# Mutating a nanobody against HapK

The target was the REDY-like protein HapK from Pseudomonadota, possibly just one domain of it: MPKFLLIAINGPTDGEGDEAAYNEWYDQVHAVDLMSVEGARSVRRFKVEAQNRIDKPYVNVTEIEGESAEAVMKELAEKASTFSDKIDRSSSVFILGREITKSV

The binder began as this nanobody, numbered sequentially along the chain: QVQLVESGGGLVQAGGSLRLSCAASRRLNFGEAVAWFRQAPGKEREFVAKIILIIDKTTYGDSVKGRFTISRDNAEYLVYLQMDSLKPEDTAVYYCAAGNVLLGLEEEGDLDYWGQGTQVTVSS

Let's look at the site. The nanobody's F30, in CDR1, and I54 and I55, in CDR2, lay along a target helix spanning A69 to E78. Its CDR3 reached that helix, the target's strand residue F94 and its loop residue R89.

Nothing here was measured in a lab: structures and outcomes alike came from computer prediction. Each design was made from, and compared with, the best so far, which we'll call the reference. All mutations were in the binder.

## G31A

G31A left the prediction essentially unchanged. This CDR1 glycine had only grazed the target's F94, whereas alanine rested against the target's M73. The added methyl group found room but brought no evident benefit, and the starting design remained the reference.

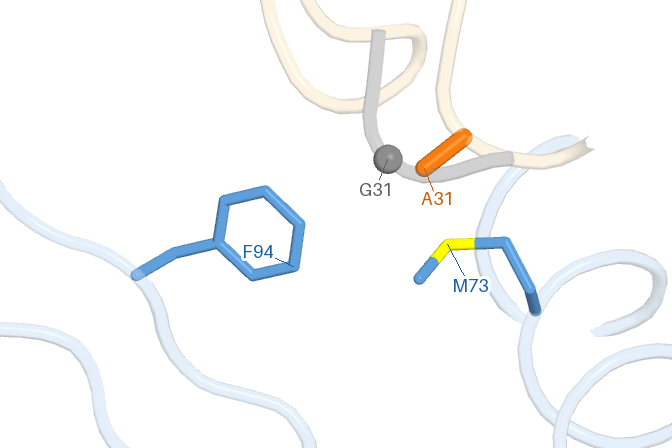
G31A near the target's M73 and F94, with the old side chain gray, the new one orange and target residues blue. These views use one predicted model apiece and draw its polar contacts as dashes; some don't hold up in repeat predictions, and the text doesn't count them.

## F30Y

F30Y also came out about level and was not kept. Tyrosine lay against the target's A69, E70 and M73, just as phenylalanine had. The ring apparently did the work, with the hydroxyl merely tolerated.

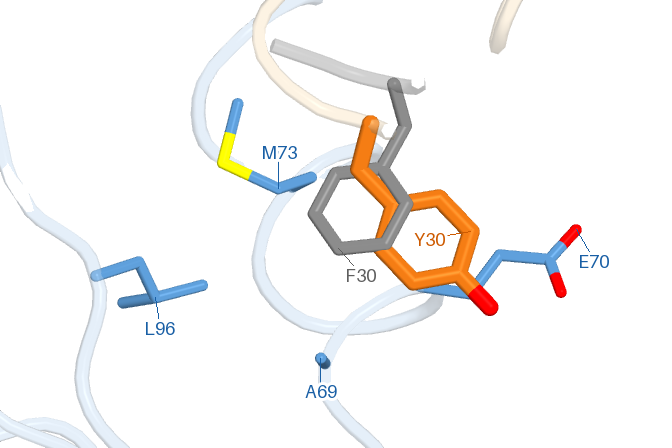
F30Y with the target's A69, E70 and M73.

## L103E

With L103E, the modelled interface deteriorated. The CDR3 leucine had leaned on the target's R89, and glutamate formed a salt bridge there instead. That sounds attractive, but charged groups are costly to strip of water, and the binder's D110 already paired with this arginine, so another acid may have cost more than it returned.

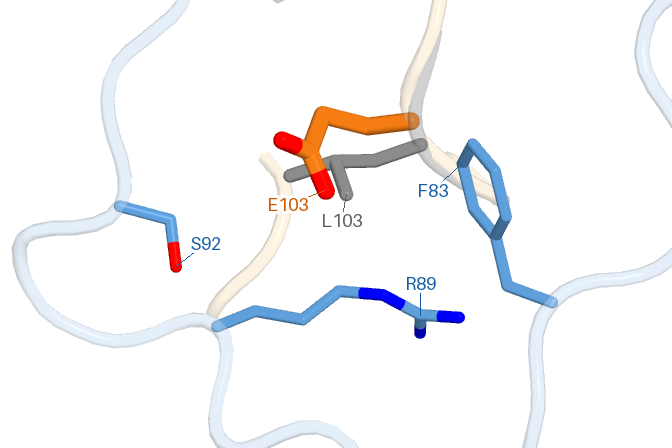
L103E beside the target's F83, R89 and S92.

## L102R

L102R came out far behind in the prediction. Leucine, in CDR3, had nestled among the target's M73, L76 and F94, all hydrophobic. With arginine, the binder could not be placed reliably, probably because a long, charged side chain suited that greasy patch poorly.

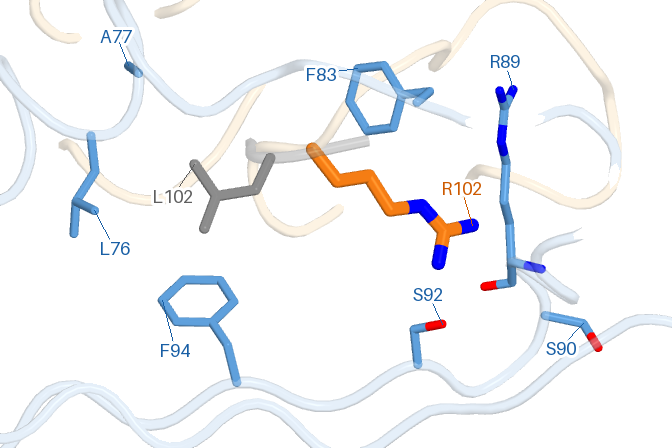
L102R laid onto the earlier design's pose, near the target's L76, F83 and F94.

## E107Q

E107Q made little difference, and the reference stood. This CDR3 glutamate had only brushed the target's R89, and glutamine made no lasting contact. At this stage, the charge seemed to contribute little.

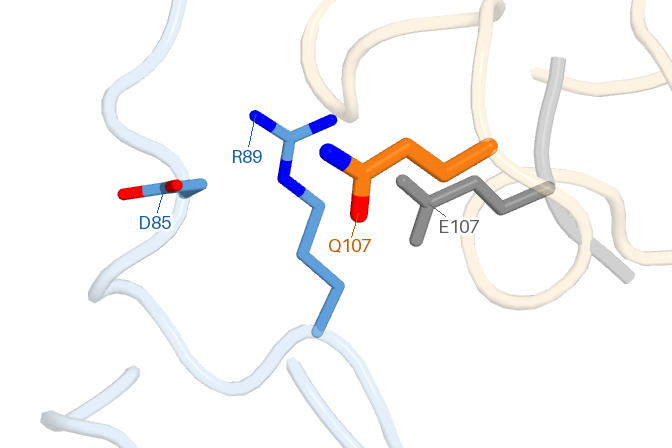
E107Q with the target's D85 and R89.

## G31F, I55V and L102Y

Together, G31F, I55V and L102Y made the modelled interface deteriorate sharply, leaving no dependable pose. One ring replaced a glycine at the edge of the target's F94, and another replaced the leucine in the hydrophobic patch. Valine shortened the side chain that had met the target's K74, A77 and E78. Crowding or lost packing was plausible, but no single mutation could be blamed.

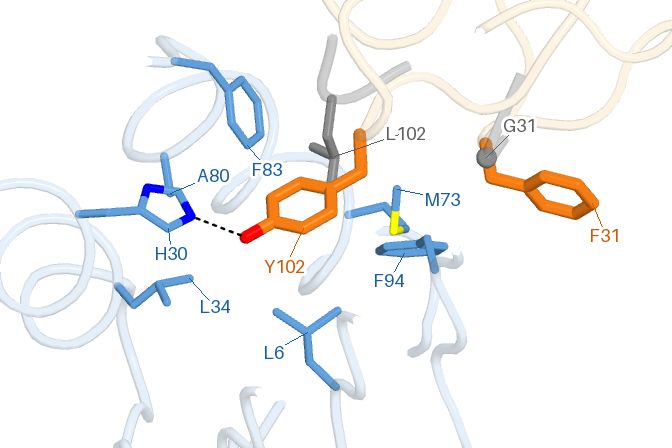
L102Y and G31F among the target's L6, M73, F83 and F94.

## N100F

N100F came out ahead and became the reference. Asparagine, in CDR3, had touched the target's F94; phenylalanine kept that contact and reached the target's M73 too. The binder's L103 also settled against F94. An aromatic ring probably matched this nonpolar surface better than a polar amide, helping to link the target's helix and strand.

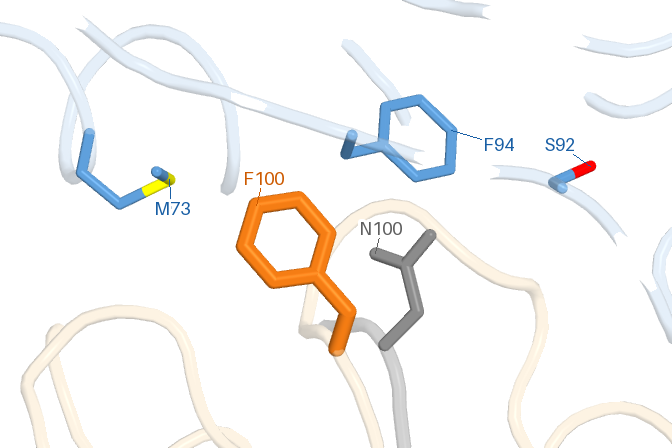
N100F with the target's M73, S92 and F94.

## I54V

For I54V, the prediction hardly moved, so isoleucine stayed. In CDR2 it had touched the target's E70, M73 and K74. Valine, a carbon smaller, gave up E70 and held the others, suggesting that the E70 contact mattered little.

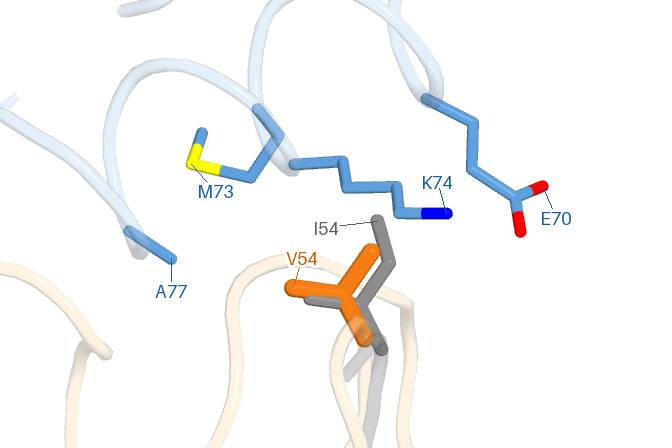
I54V beside the target's E70, M73 and K74.

## F100K, L102N and G109T

The combination of F100K, L102N and G109T fell far behind, with no trustworthy placement of the binder. F100 had covered the target's M73 and F94, L102 its L6, L76 and F94, while G109 had skimmed its R89 and S90. Putting charged and polar groups on the hydrophobic patch was the likeliest problem, though the individual effects could not be separated.

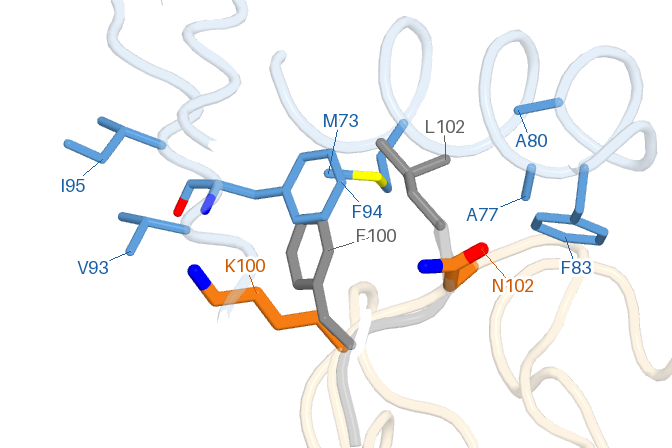
L102N and F100K laid onto the earlier design's pose, near the target's M73, F83 and F94.

## L103N

L103N finished roughly even with the reference and was set aside. Asparagine sat against the target's F94, as leucine had. Since a neutral polar residue served equally well, this position apparently did not need a hydrophobic side chain.

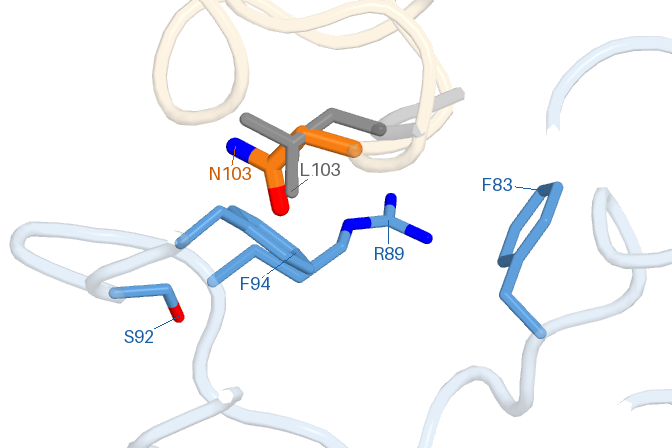
L103N near the target's F83, R89 and F94.

## N29D, V101P and L103G

With N29D, V101P and L103G, the modelled interface improved, and all three entered the reference. Position 29, in CDR1, had no stable target contact before or after. Proline took over valine's place against the target's M73, glycine only grazed the target's F94, and the binder's I54 lost touch with M73.

Those contacts did not explain the gain. Proline restricts a backbone and glycine permits unusual turns, so CDR3 may have adopted its bound shape more easily, but no mutation could be credited alone.

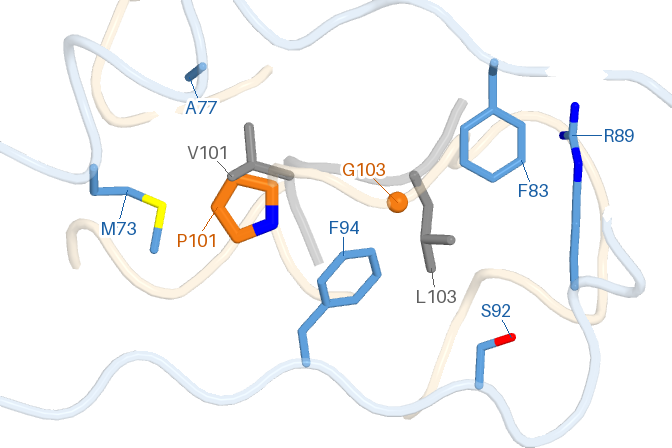
L103G and V101P with the target's M73, R89 and F94.

## F100G

F100G put the design far behind. Removing the ring erased this position's contacts with the target's M73 and F94, and the binder's L102 slipped away from the target's L6. The phenylalanine seemed both to cover the patch and to support its neighbor.

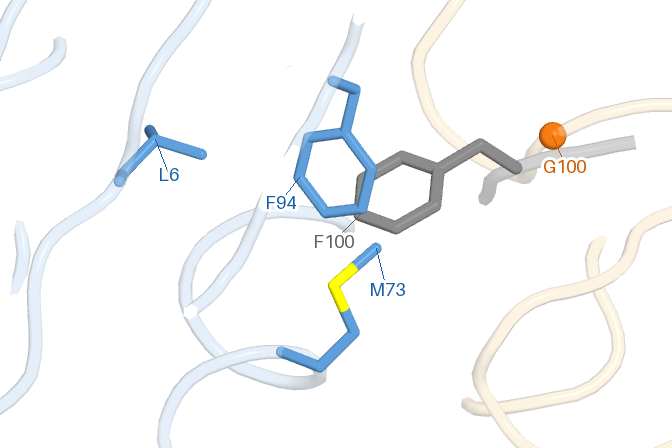
F100G near the target's L6, M73 and F94.

## I54V in the current reference

This time I54V came out ahead, and it was carried forward. Isoleucine had been touching the target's E70 and K74; valine met M73 and K74. Notice that the previous reference for this mutation already had the M73 contact, whereas this one had lost it. Regaining that hydrophobic partner may explain why the same substitution now helped.

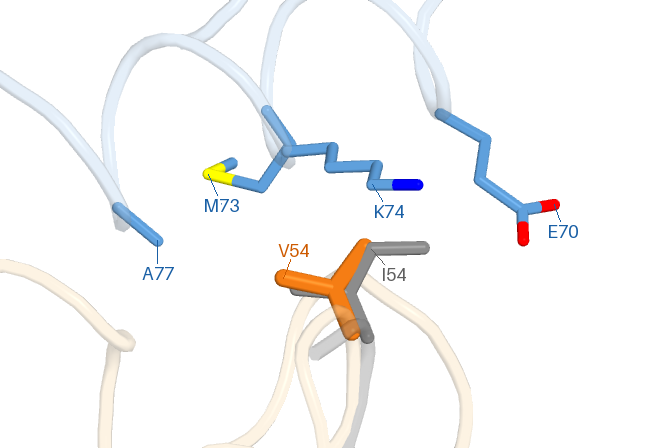
I54V with the target's E70, M73 and K74.

## E107R

The modelled interface deteriorated with E107R. By now, the glutamate formed a salt bridge with the target's R89; arginine merely brushed the target's D85 and I87. The binder's D110 lost its own bridge to R89, although it and F100 gained backbone hydrogen bonds there. The binder's L102 traded the target's S81 for A77. Placing a positive charge near R89 probably unsettled this region.

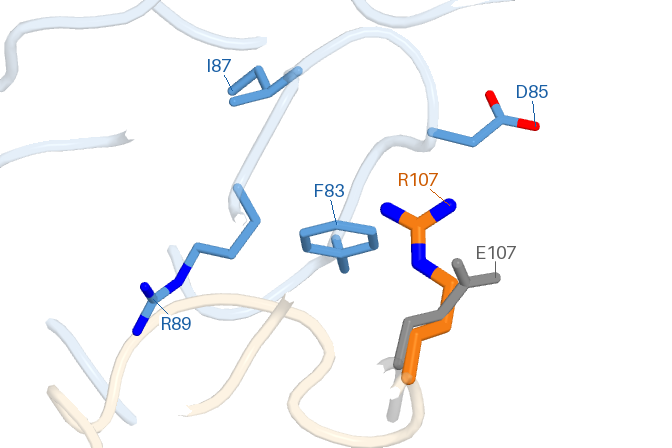
E107R near the target's D85, I87 and R89.

## F100P

F100P came out far behind. The phenylalanine had spanned the target's L6, M73 and F94, but proline scarcely reached F94. The binder's L102 lost the target's L6 and S81, and its E107 stopped packing against the target's R89. Proline is nonpolar, but it presumably lacked the reach and may have distorted the loop.

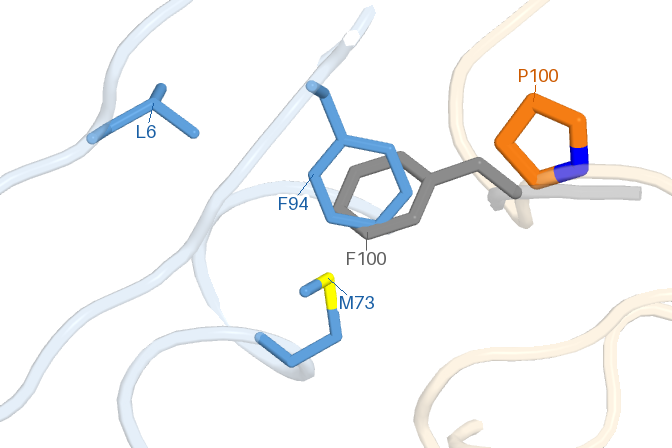
F100P with the target's L6, M73 and F94.

## I55G

A large deterioration in the modelled interface followed I55G. Isoleucine had rested on the target's K74, A77 and E78, and glycine held none of them. The pose shifted: the binder's V54 and P101 left the target's M73 for E78 and A77, respectively, and its L102 lost the target's L6. The isoleucine seemed to hold the binder in register along the helix.

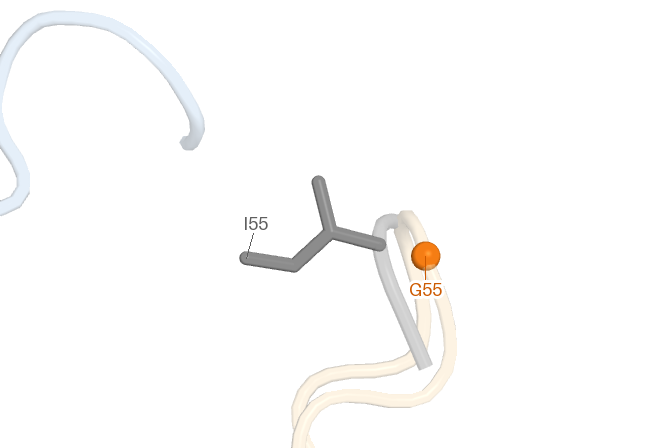
I55G with the old binder laid onto the new pose and no target residue close enough to be drawn.

## G103A, G104P and G109K

G103A, G104P and G109K together left the prediction about where it was and were not adopted. These CDR3 glycines had made only glancing contacts. Alanine still grazed the target's F94, proline had no stable partner, and lysine hydrogen-bonded to the target's R89 backbone while lying against S91.

Meanwhile, the binder's L102 exchanged the target's S81 for A77, and its E107 lost R89, salt bridge included. Gains and losses may have cancelled, or these contacts may have mattered little.

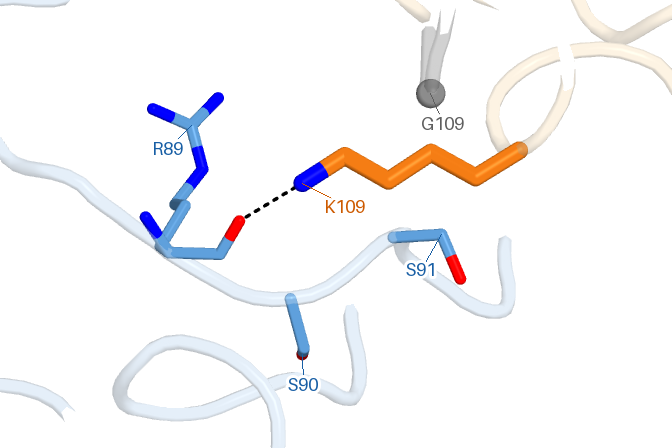
G109K beside the target's R89, S90 and S91.

## I55E

I55E landed far behind the reference. Glutamate lost the target's K74 and only skimmed A77 and E78. The pose shifted as it had with glycine, pulling the binder's V54 and P101 off the target's M73 and its L102 off L6. Repulsion from E78 may have contributed, but the shared outcome pointed to the loss of isoleucine's nonpolar bulk.

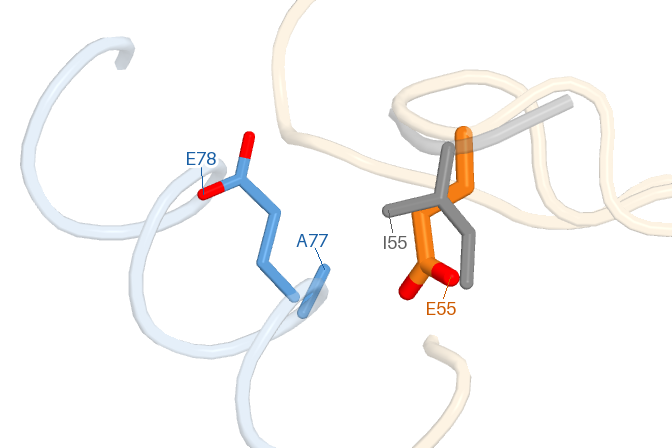
I55E with the old binder laid onto the new pose, near the target's A77 and E78.

## F30L

F30L came out behind in the prediction. Leucine touched the same target residues as phenylalanine, A69, E70 and M73, so the partners alone did not explain it. Since tyrosine had been tolerated earlier, a broad, flat ring probably covered this stretch of helix better.

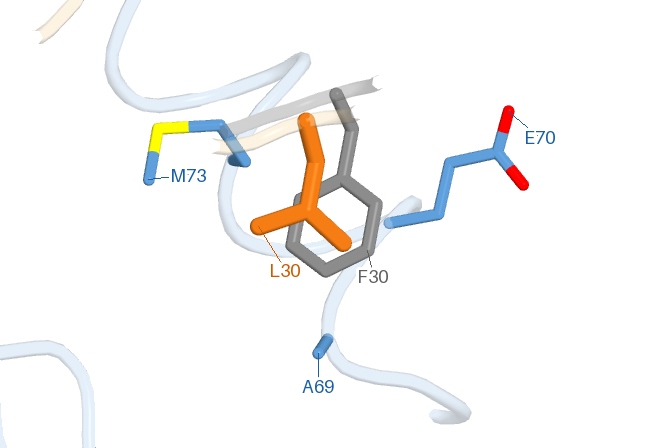
F30L with the target's A69, E70 and M73.

## What the predictions favored

The best design carried N29D, I54V, N100F, V101P and L103G: QVQLVESGGGLVQAGGSLRLSCAASRRLDFGEAVAWFRQAPGKEREFVAKIILVIDKTTYGDSVKGRFTISRDNAEYLVYLQMDSLKPEDTAVYYCAAGFPLGGLEEEGDLDYWGQGTQVTVSS

It came out far ahead of the start, with a confidently predicted interface.

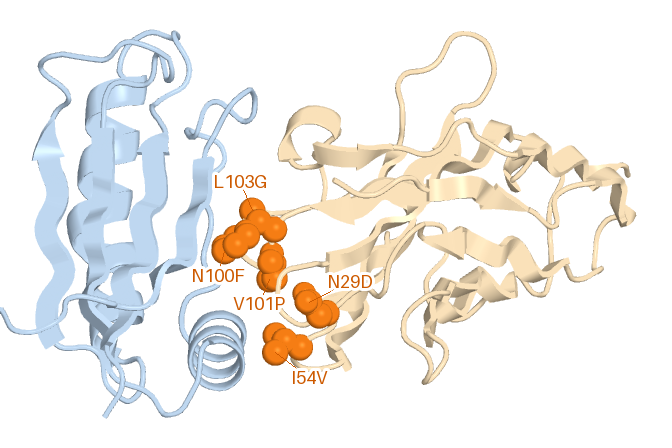
The whole final complex, with the target pale blue, the binder pale orange and side chains differing from the start as orange spheres.

So what did HapK want? Above all, the predictions favored hydrophobic cover for its L6, M73, L76 and F94, supplied by phenylalanine at binder position 100 and leucine at 102. Along the target helix, they favored an aromatic ring at binder position 30, isoleucine at 55 and, in the later context, valine at 54. The binder's P101 also met the target's M73, though its benefit was never isolated.

At the target's R89, the binder's E107 and D110 formed salt bridges, but the E107 bridge appeared dispensable and D110 was never mutated. Binder position 103 accepted several uncharged residues.

The changes to avoid, according to the predictions, were glycine or proline at binder position 100, arginine at 102 or 107, glycine or glutamate at 55, leucine at 30 and glutamate at 103. Well-fitted nonpolar packing appeared to count for more than an extra charge pair.